# Substitutions in a minibinder against a phage head-tail adapter protein

Target, a phage head-tail adapter protein (possibly a single domain of it): MWNHEITLIAKKITGKDKLKQNITEEVKTVLLCRKKSITRSEFYQANQSGIRPSLVVDIRNFEYDNQELAEFEGERYRILKTYPVDLETLELTMTEKLS

Starting minibinder, 88 residues: SNLGPAERKARNEARLAIIFPKLPPFFNAFVDEHNFSAKDRHEIADLMSEIAKRIVWGKSSSEAQKKLSKYMSKKTMKALLNIIYGVL

A model of the two together, with the target as the first chain:
């Protein structure tokens, strides 16, 4: 059931260069996840907003640390929203990020 | 023992609602000090949740604690148990 892997990605500022621009590093954490179907309600709301979700997964809520990006099966995604399904499970709704 | 089933359920659910938000900081601090696989991280989270639920409902958590001890020291386990028992 928990048979997929997802990599959550946070960008962490580690300093500034000589031009006072932020130096960022990606921090990656590999988690087990459970892939879910996109519901009709989510699809309808996305069409009205123009942002279409393309991946929905469940993860253990303990393991989420406010990451905004993910990789799944070689593709990058932006995390659009999180939803606590129960005390232990967090649903991530994501859209594909092409770059 | 003088509480009826509905009152006991409500008390236990309230206790878990207090305990569970305290677990992610503990979990993240613990796993940040190690390099666990995705499978092991998932099992640790499952065991921590199981231990909390078993303790709150008055069920034996000893088997789950034994499994979790493969990943963490006795000192770390005691810190986890103090978080849970501190709410009861």
């Amino acid at each position: 059931m928990w048979n997929h892997e997802i990599t959550l990605i946070a960008k962490k500022i580690t300093g500034k260069d000589k031009l006072k621009q932020n130096i960022t590093e990606e921090v990656k954490t590999v988690l087990l996840c459970r892939k879910k179907s996109i519901t009709r309600s989510e699809f309808y709301q996305a069409n009205q907003s123009g942002i279409r979700p393309s991946l929905v997964v469940d993860i253990r809520n303990f393991e989420y640390d406010n990451q905004e990006l993910a990789e799944f099966e070689g593709e990058r995604y932006r995390i659009l929203k999180t939803y606590p399904v129960d005390l232990e499970t967090l649903e991530l709704t994501m859209t594909e990020k092409l770059s | 023992s003088n509480l009826g089933p509905a009152e006991r359920k409500a008390r236990n659910e309230a206790r878990l609602a207090i305990i569970f938000p305290k677990l992610p900081p503990f979990f993240n601090a613990f796993v940040d000090e190690h390099n666990f696989s995705a499978k092991d991280r998932h099992e640790i989270a499952d065991l921590m949740s199981e231990i909390a639920k078993r303790i709150v409902w008055g069920k034996s958590s000893s088997e789950a604690q034994k499994k979790l001890s493969k990943y963490m020291s006795k000192k770390t386990m005691k810190a986890l148990l103090n978080i849970i028992y501190g709410v009861l």

The site on the target comprised a helical segment (Asn61, Phe62, Glu63), strand residues (Thr29 to Leu32, and Arg60) and loop residues (Trp2, Tyr64, Asp65, Leu87, Glu88). The starting binder covered it with two helices. Phe20, Leu23, Pro24 and Phe27 of helix 1, with Ala45 and Met48 of helix 2, gathered around the target's Phe62. Also in helix 2, Arg41, Asp46 and Lys53 formed salt bridges with the target's Glu63, Arg60 and Glu88, respectively.

Every structure and every effect on binding described here was computed, not measured.

Step 1. Changing the binder's leucine 16 to lysine, leucine 23 to proline and aspartate 46 to tyrosine was predicted to impair binding. Leu16 had grazed the target's Leu87, Leu23 had rested on its Phe62, and Asp46 had paired with its Arg60. The variant could not be placed reliably on the target. A proline within helix 1 and the loss of a salt bridge were both plausible causes. The starting design remained the running best.

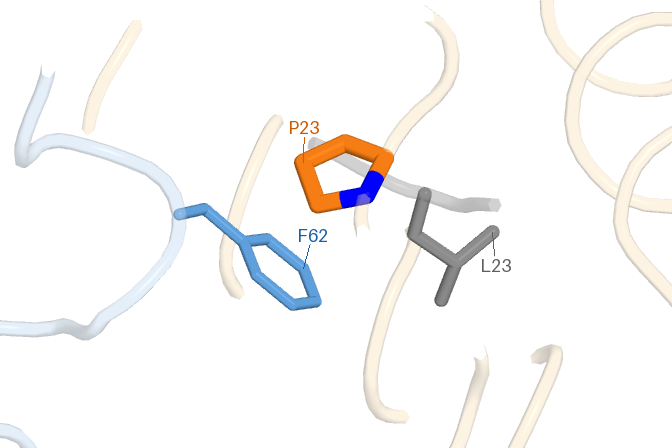
Leucine 23 to proline beside target Phe62, with the variant laid onto the earlier pose, the old side chain in gray, the new one in orange and the target in blue. In every panel, a dashed line is a polar contact in that particular model; the description keeps to bonds found in a majority of the models.

Step 2. The single substitution of histidine 42 to isoleucine came out behind in the prediction. In helix 2, His42 had lain against the target's Trp2, Leu32 and Arg60, and without it no dependable binding position emerged. A flat, polar ring probably fitted among these side chains better than a branched aliphatic group.

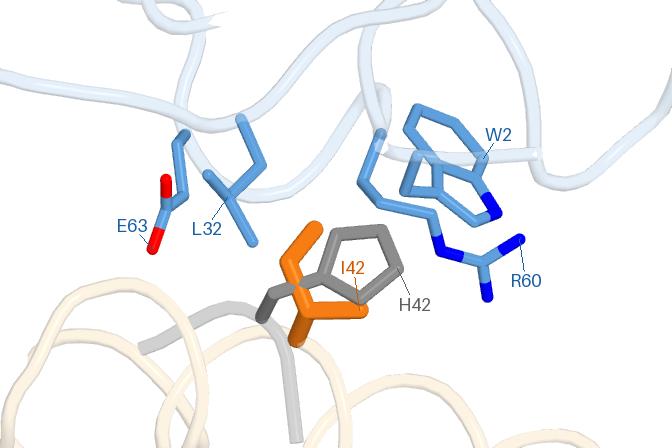
Histidine 42 to isoleucine, with target Trp2, Leu32, Arg60 and Glu63.

Step 3. With alanine 38 to leucine, aspartate 46 to glutamate and serine 49 to aspartate, all in helix 2, computed binding went down. Ala38 had sat against the target strand from Val30 to Leu32, while Asp46 and Ser49 had both engaged the target's Arg60. The new contacts were uncertain. Because Ser49 had also touched the target's Glu88, aspartate there may have brought two negative charges together, although either of the other substitutions could have contributed.

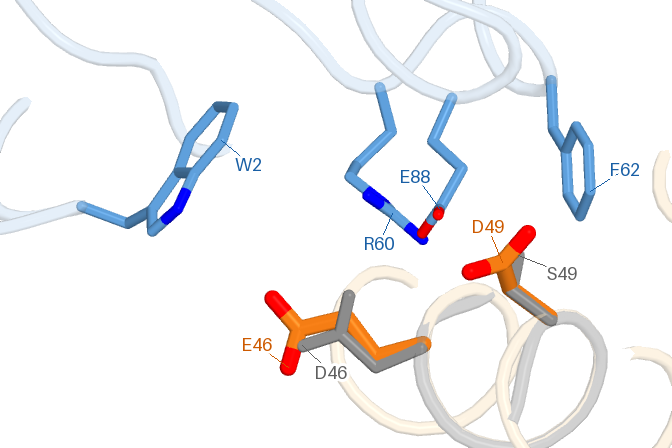
Serine 49 to aspartate and aspartate 46 to glutamate, overlaid on the earlier pose near target Arg60 and Glu88.

Step 4. The combination of leucine 23 to alanine, phenylalanine 27 to alanine and arginine 41 to leucine was predicted to be deleterious. It shortened two helix 1 side chains that had covered the target's Phe62 and removed the charge that had paired with its Glu63. No trustworthy pose resulted, and the effects of lost packing and lost charge could not be separated.

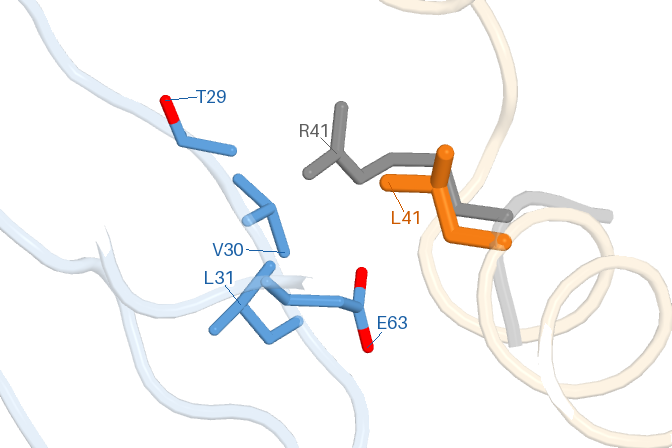
Arginine 41 to leucine, overlaid on the earlier pose with target Thr29, Val30, Leu31 and Glu63.

Step 5. A variant carrying proline 24 to phenylalanine, arginine 41 to glutamine and histidine 42 to glutamine came out behind in the prediction. Its position on the target was unresolved. Glutamine can form hydrogen bonds, but it offered neither a charge for the target's Glu63 nor a ring for its Trp2. Phenylalanine may also have been too large where Pro24 had met the target's Phe62.

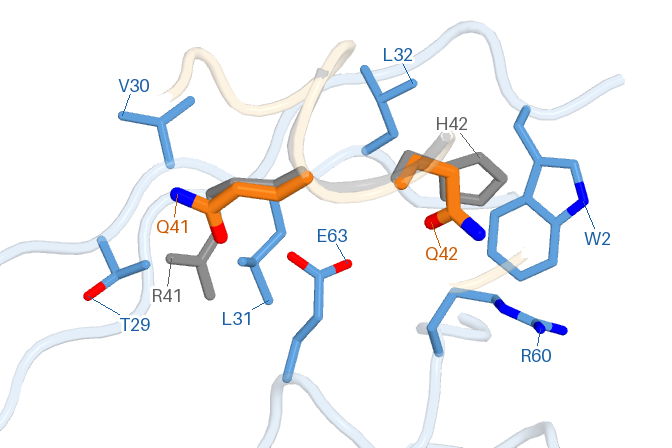
Histidine 42 and arginine 41, each to glutamine, overlaid on the earlier pose near target Trp2, Leu32, Arg60 and Glu63.

Step 6. Changing asparagine 28 to leucine was predicted to improve binding greatly. In helix 1, Asn28 had hydrogen-bonded to the backbone of the target's Phe62, whereas leucine lay against the target's Glu63 and Asp65. Even acidic residues offer carbon atoms for packing, and leucine favors a helix more than asparagine does, so either property may have outweighed the lost bond. This variant became the running best.

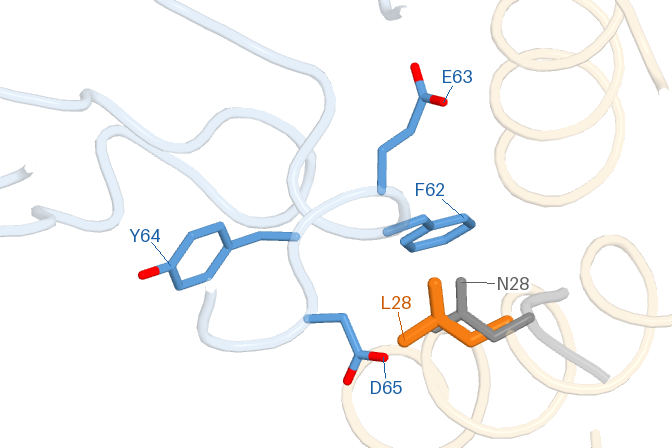
Asparagine 28 to leucine, with target Phe62, Glu63, Tyr64 and Asp65.

Step 7. On changing arginine 41 to glutamate, computed binding went down sharply. In the running best, Arg41 had touched the target's Leu31 and formed a salt bridge with its Glu63. The variant had no reliable pose, probably because reversing the charge turned an attraction into a repulsion.

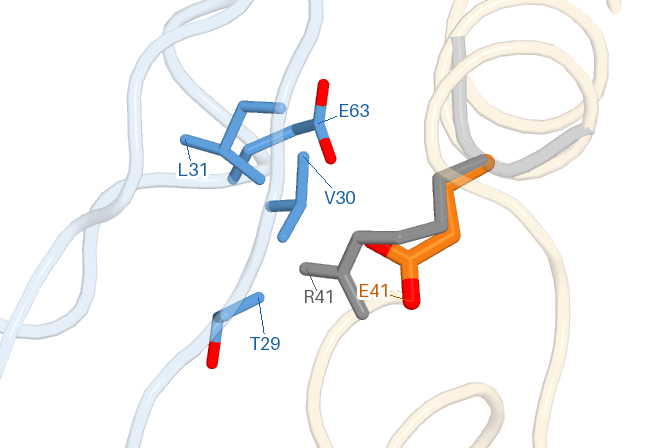
Arginine 41 to glutamate, overlaid on the earlier pose near target Leu31 and Glu63.

Step 8. The substitution of aspartate 32 to lysine in the binder's helix 1 was predicted to be beneficial. The aspartate had made no lasting contact, and the lysine only brushed the target's Asp65. Elsewhere, the binder's Asp46 came close to the like-charged Glu88 of the target. These contacts explained little, but exchanging a negative charge for a positive one near an acidic patch may have helped at a distance. Lys32 joined Leu28 in the running best.

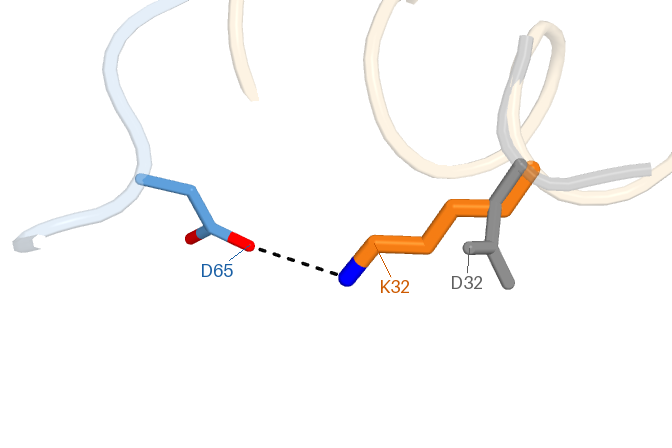
Aspartate 32 to lysine, with target Asp65.

Step 9. Together, proline 24 to leucine, arginine 41 to tyrosine and methionine 48 to tryptophan were predicted to diminish binding greatly. The binder adopted a different pose. Its residues 24 and 48 moved from the target's Phe62 to Leu87, and Tyr41 merely skimmed the target's Glu88, whereas arginine had held Glu63 and the Val30 backbone. Losing that anchor while adding bulk around Phe62 may have displaced the helices.

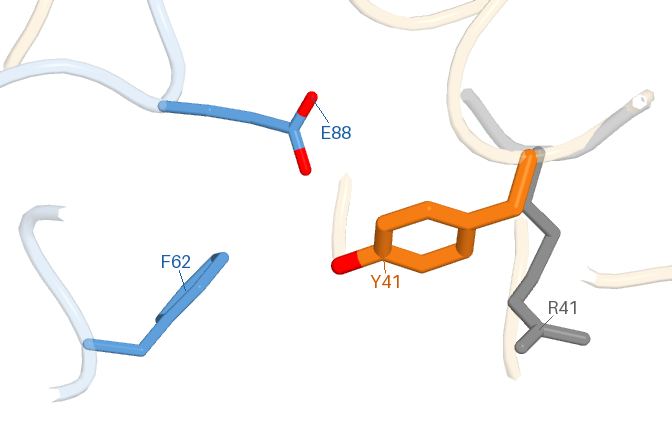
Arginine 41 to tyrosine, with the old binder laid onto the new pose beside target Phe62 and Glu88.

Step 10. Arginine 41 to proline came out far behind in the prediction. Proline could replace neither the salt bridge to the target's Glu63 nor the hydrogen bond to its Val30 backbone, and it may also have distorted helix 2. The complex could not be modelled with confidence.

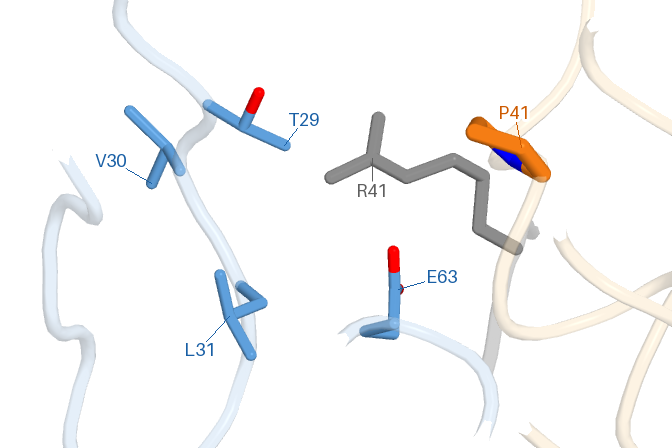
Arginine 41 to proline, overlaid on the earlier pose near target Val30 and Glu63.

Step 11. With proline 24 to tyrosine, leucine 28 to histidine and alanine 38 to isoleucine, computed binding went down. Tyr24 hydrogen-bonded to the target's Asn61 and Leu87 backbone, and His28 to its Asp65 and the backbone of Phe62 and Tyr64. Ile38 met the target's Val30 and Leu32, where alanine had met Leu31 and Leu32. The binder's Ser49 gained a hydrogen bond to the target's Glu88, but Ala45 lost its packing and backbone hydrogen bond with the target's Arg60. The added bonds apparently did not compensate, perhaps because polar groups must shed water to form them.

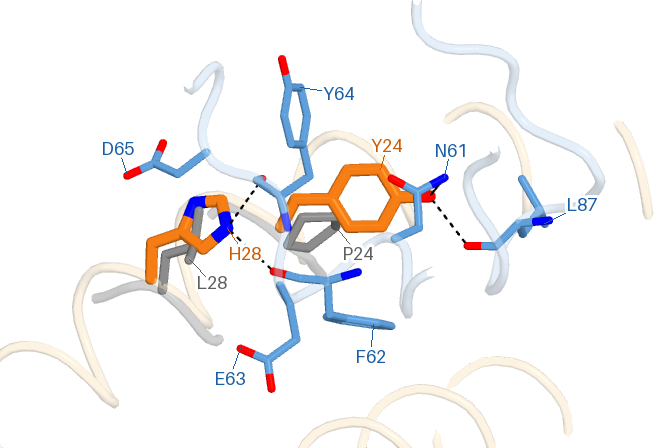
Leucine 28 to histidine and proline 24 to tyrosine, with target Asn61 to Asp65 and Leu87.

Step 12. Changing arginine 41 to valine was predicted to impair binding severely. Valine still touched the target's Glu63, but made no salt bridge and no bond to its Val30 backbone. The binder's Ala45 and Ser49 also lost their hydrogen bonds to the target's Arg60. This suggested that the long, charged arginine helped to seat a whole stretch of helix 2.

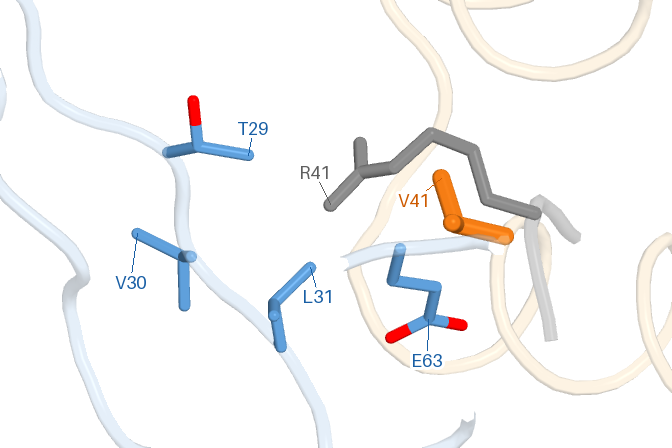
Arginine 41 to valine, with target Thr29, Val30, Leu31 and Glu63.

Step 13. The combination of proline 24 to lysine, leucine 28 to methionine and lysine 78 to glutamate was predicted to boost binding. Lys24 kept the contact with the target's Phe62 and added hydrogen bonds to the backbone of its Asn61 and Tyr64. Met28 lay against the target's Asp65 but not Glu63, and the binder's Ala45 ceased to pack against the target's Arg60. Residue 78, in helix 4, made no persistent contact in either form. Lys24 seemed the likeliest contributor, although it was not tested alone. All three substitutions entered the running best.

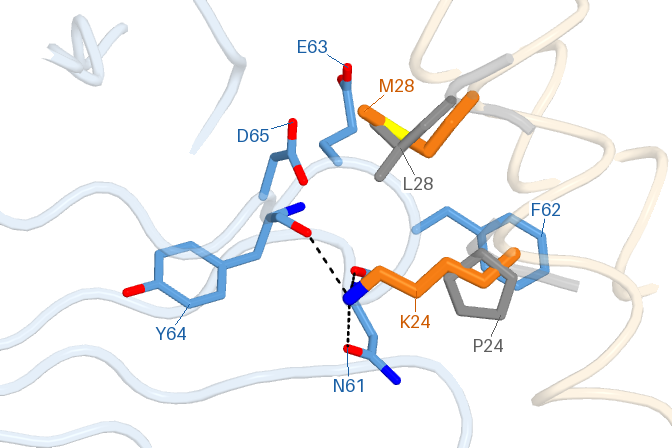
Leucine 28 to methionine and proline 24 to lysine, with target Asn61 to Asp65.

Step 14. Phenylalanine 20 to valine was predicted to be about neutral. The smaller helix 1 side chain still reached the target's Phe62 and Leu87, though not Glu88. At the target's Arg60, packing from Ala45 returned and the hydrogen bond from Ser49 disappeared. An aromatic ring thus appeared dispensable here, but the running best retained Phe20.

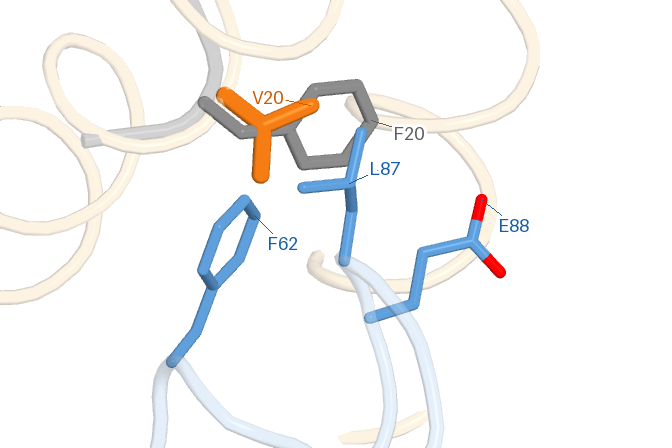
Phenylalanine 20 to valine, with target Phe62, Leu87 and Glu88.

Step 15. A variant with lysine 24 to serine, histidine 42 to valine and lysine 53 to histidine came out far behind in the prediction. Its placement was uncertain. Serine was probably too short to reproduce the bonds to the target backbone, valine lacked the ring that had met the target's Trp2, and a mostly uncharged histidine would pair poorly with its Glu88. Any of these could have mattered.

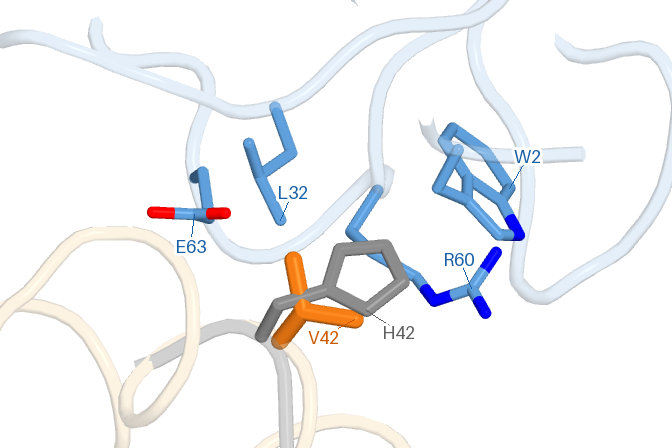
Histidine 42 to valine, with target Trp2, Leu32, Arg60 and Glu63.

Step 16. Changing alanine 17 to leucine, arginine 41 to phenylalanine and alanine 45 to valine was predicted to be strongly deleterious. Each new side chain found target surface: Leu17 on Leu87, Phe41 on Thr29 and Leu31, and Val45 on Arg60, Phe62 and Glu63. However, the polar contacts of Arg41 vanished, as did the hydrogen bonds from binder residues 45 and 49 to the target's Arg60. As in step 12, nonpolar contact seemed a poor replacement for this network.

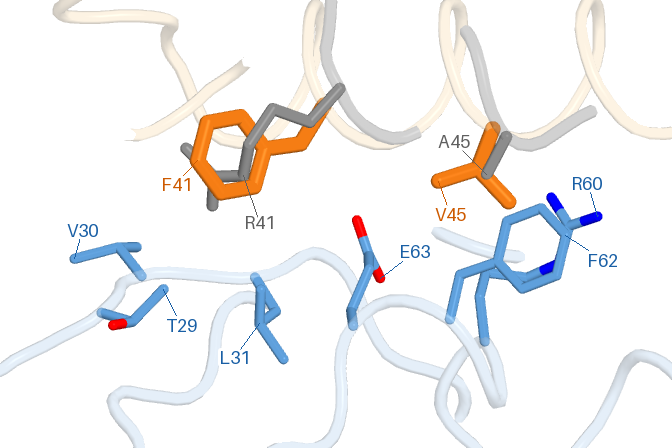
Arginine 41 to phenylalanine and alanine 45 to valine, with target Thr29 to Leu31, Arg60, Phe62 and Glu63.

Step 17. With alanine 38 to glycine, computed binding went down. Alanine had rested on the target's Val30 and Leu31, whereas glycine scarcely reached Val30 and Leu32. Although the binder's Met28 and Ala45 gained some packing, Arg41 lost its hydrogen bond to the target's Val30, and Ser49 its bond to Arg60. The methyl group may have both filled space and steadied helix 2.

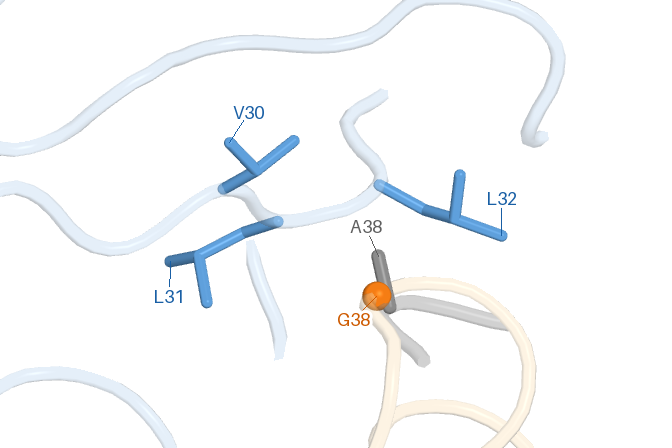
Alanine 38 to glycine, with target Val30, Leu31 and Leu32.

The best design overall was that of step 13, which carried Lys24, Met28, Lys32 and Glu78. It came out far ahead of the start in the prediction, and its interface was modelled with confidence.

Final minibinder: SNLGPAERKARNEARLAIIFPKLKPFFMAFVKEHNFSAKDRHEIADLMSEIAKRIVWGKSSSEAQKKLSKYMSKKTMEALLNIIYGVL

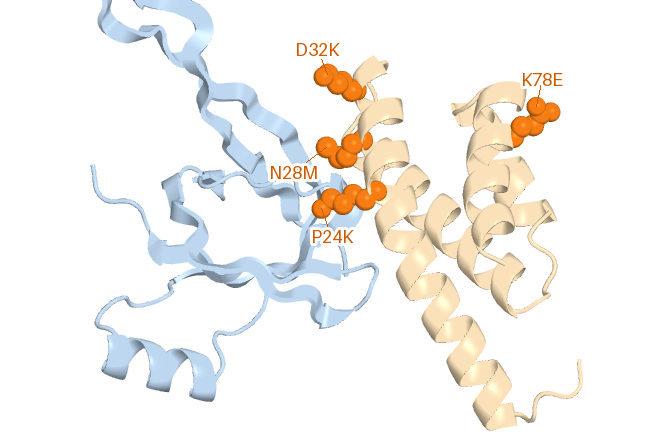
The final complex, with the target in pale blue, the binder in pale orange and the side chains that differ from the start as orange spheres.

The predictions favored a binder that enclosed the target's Phe62 with Phe20, Leu23, Phe27, Ala45, Met48 and Lys24, with valine also tolerated at position 20. Along helix 1 they favored a nonpolar leucine or methionine at 28, a positive charge at 32 near the target's Asp65 and, less certainly, a lysine at 24 that could reach the target backbone.

On helix 2 they favored arginine at 41 for the target's Glu63 and Val30 backbone, histidine at 42 against its Trp2, Leu32 and Arg60, and alanine at 38 against its strand. The binder's Asp46, Ser49 and Lys53 supplied polar partners for the target's Arg60 and Glu88, though none was varied alone. The predictions disfavored replacing Arg41 above all, and also isoleucine at 42, glycine at 38, and combinations that added bulk or hydrogen bonds at the expense of the contacts with the target's Arg60.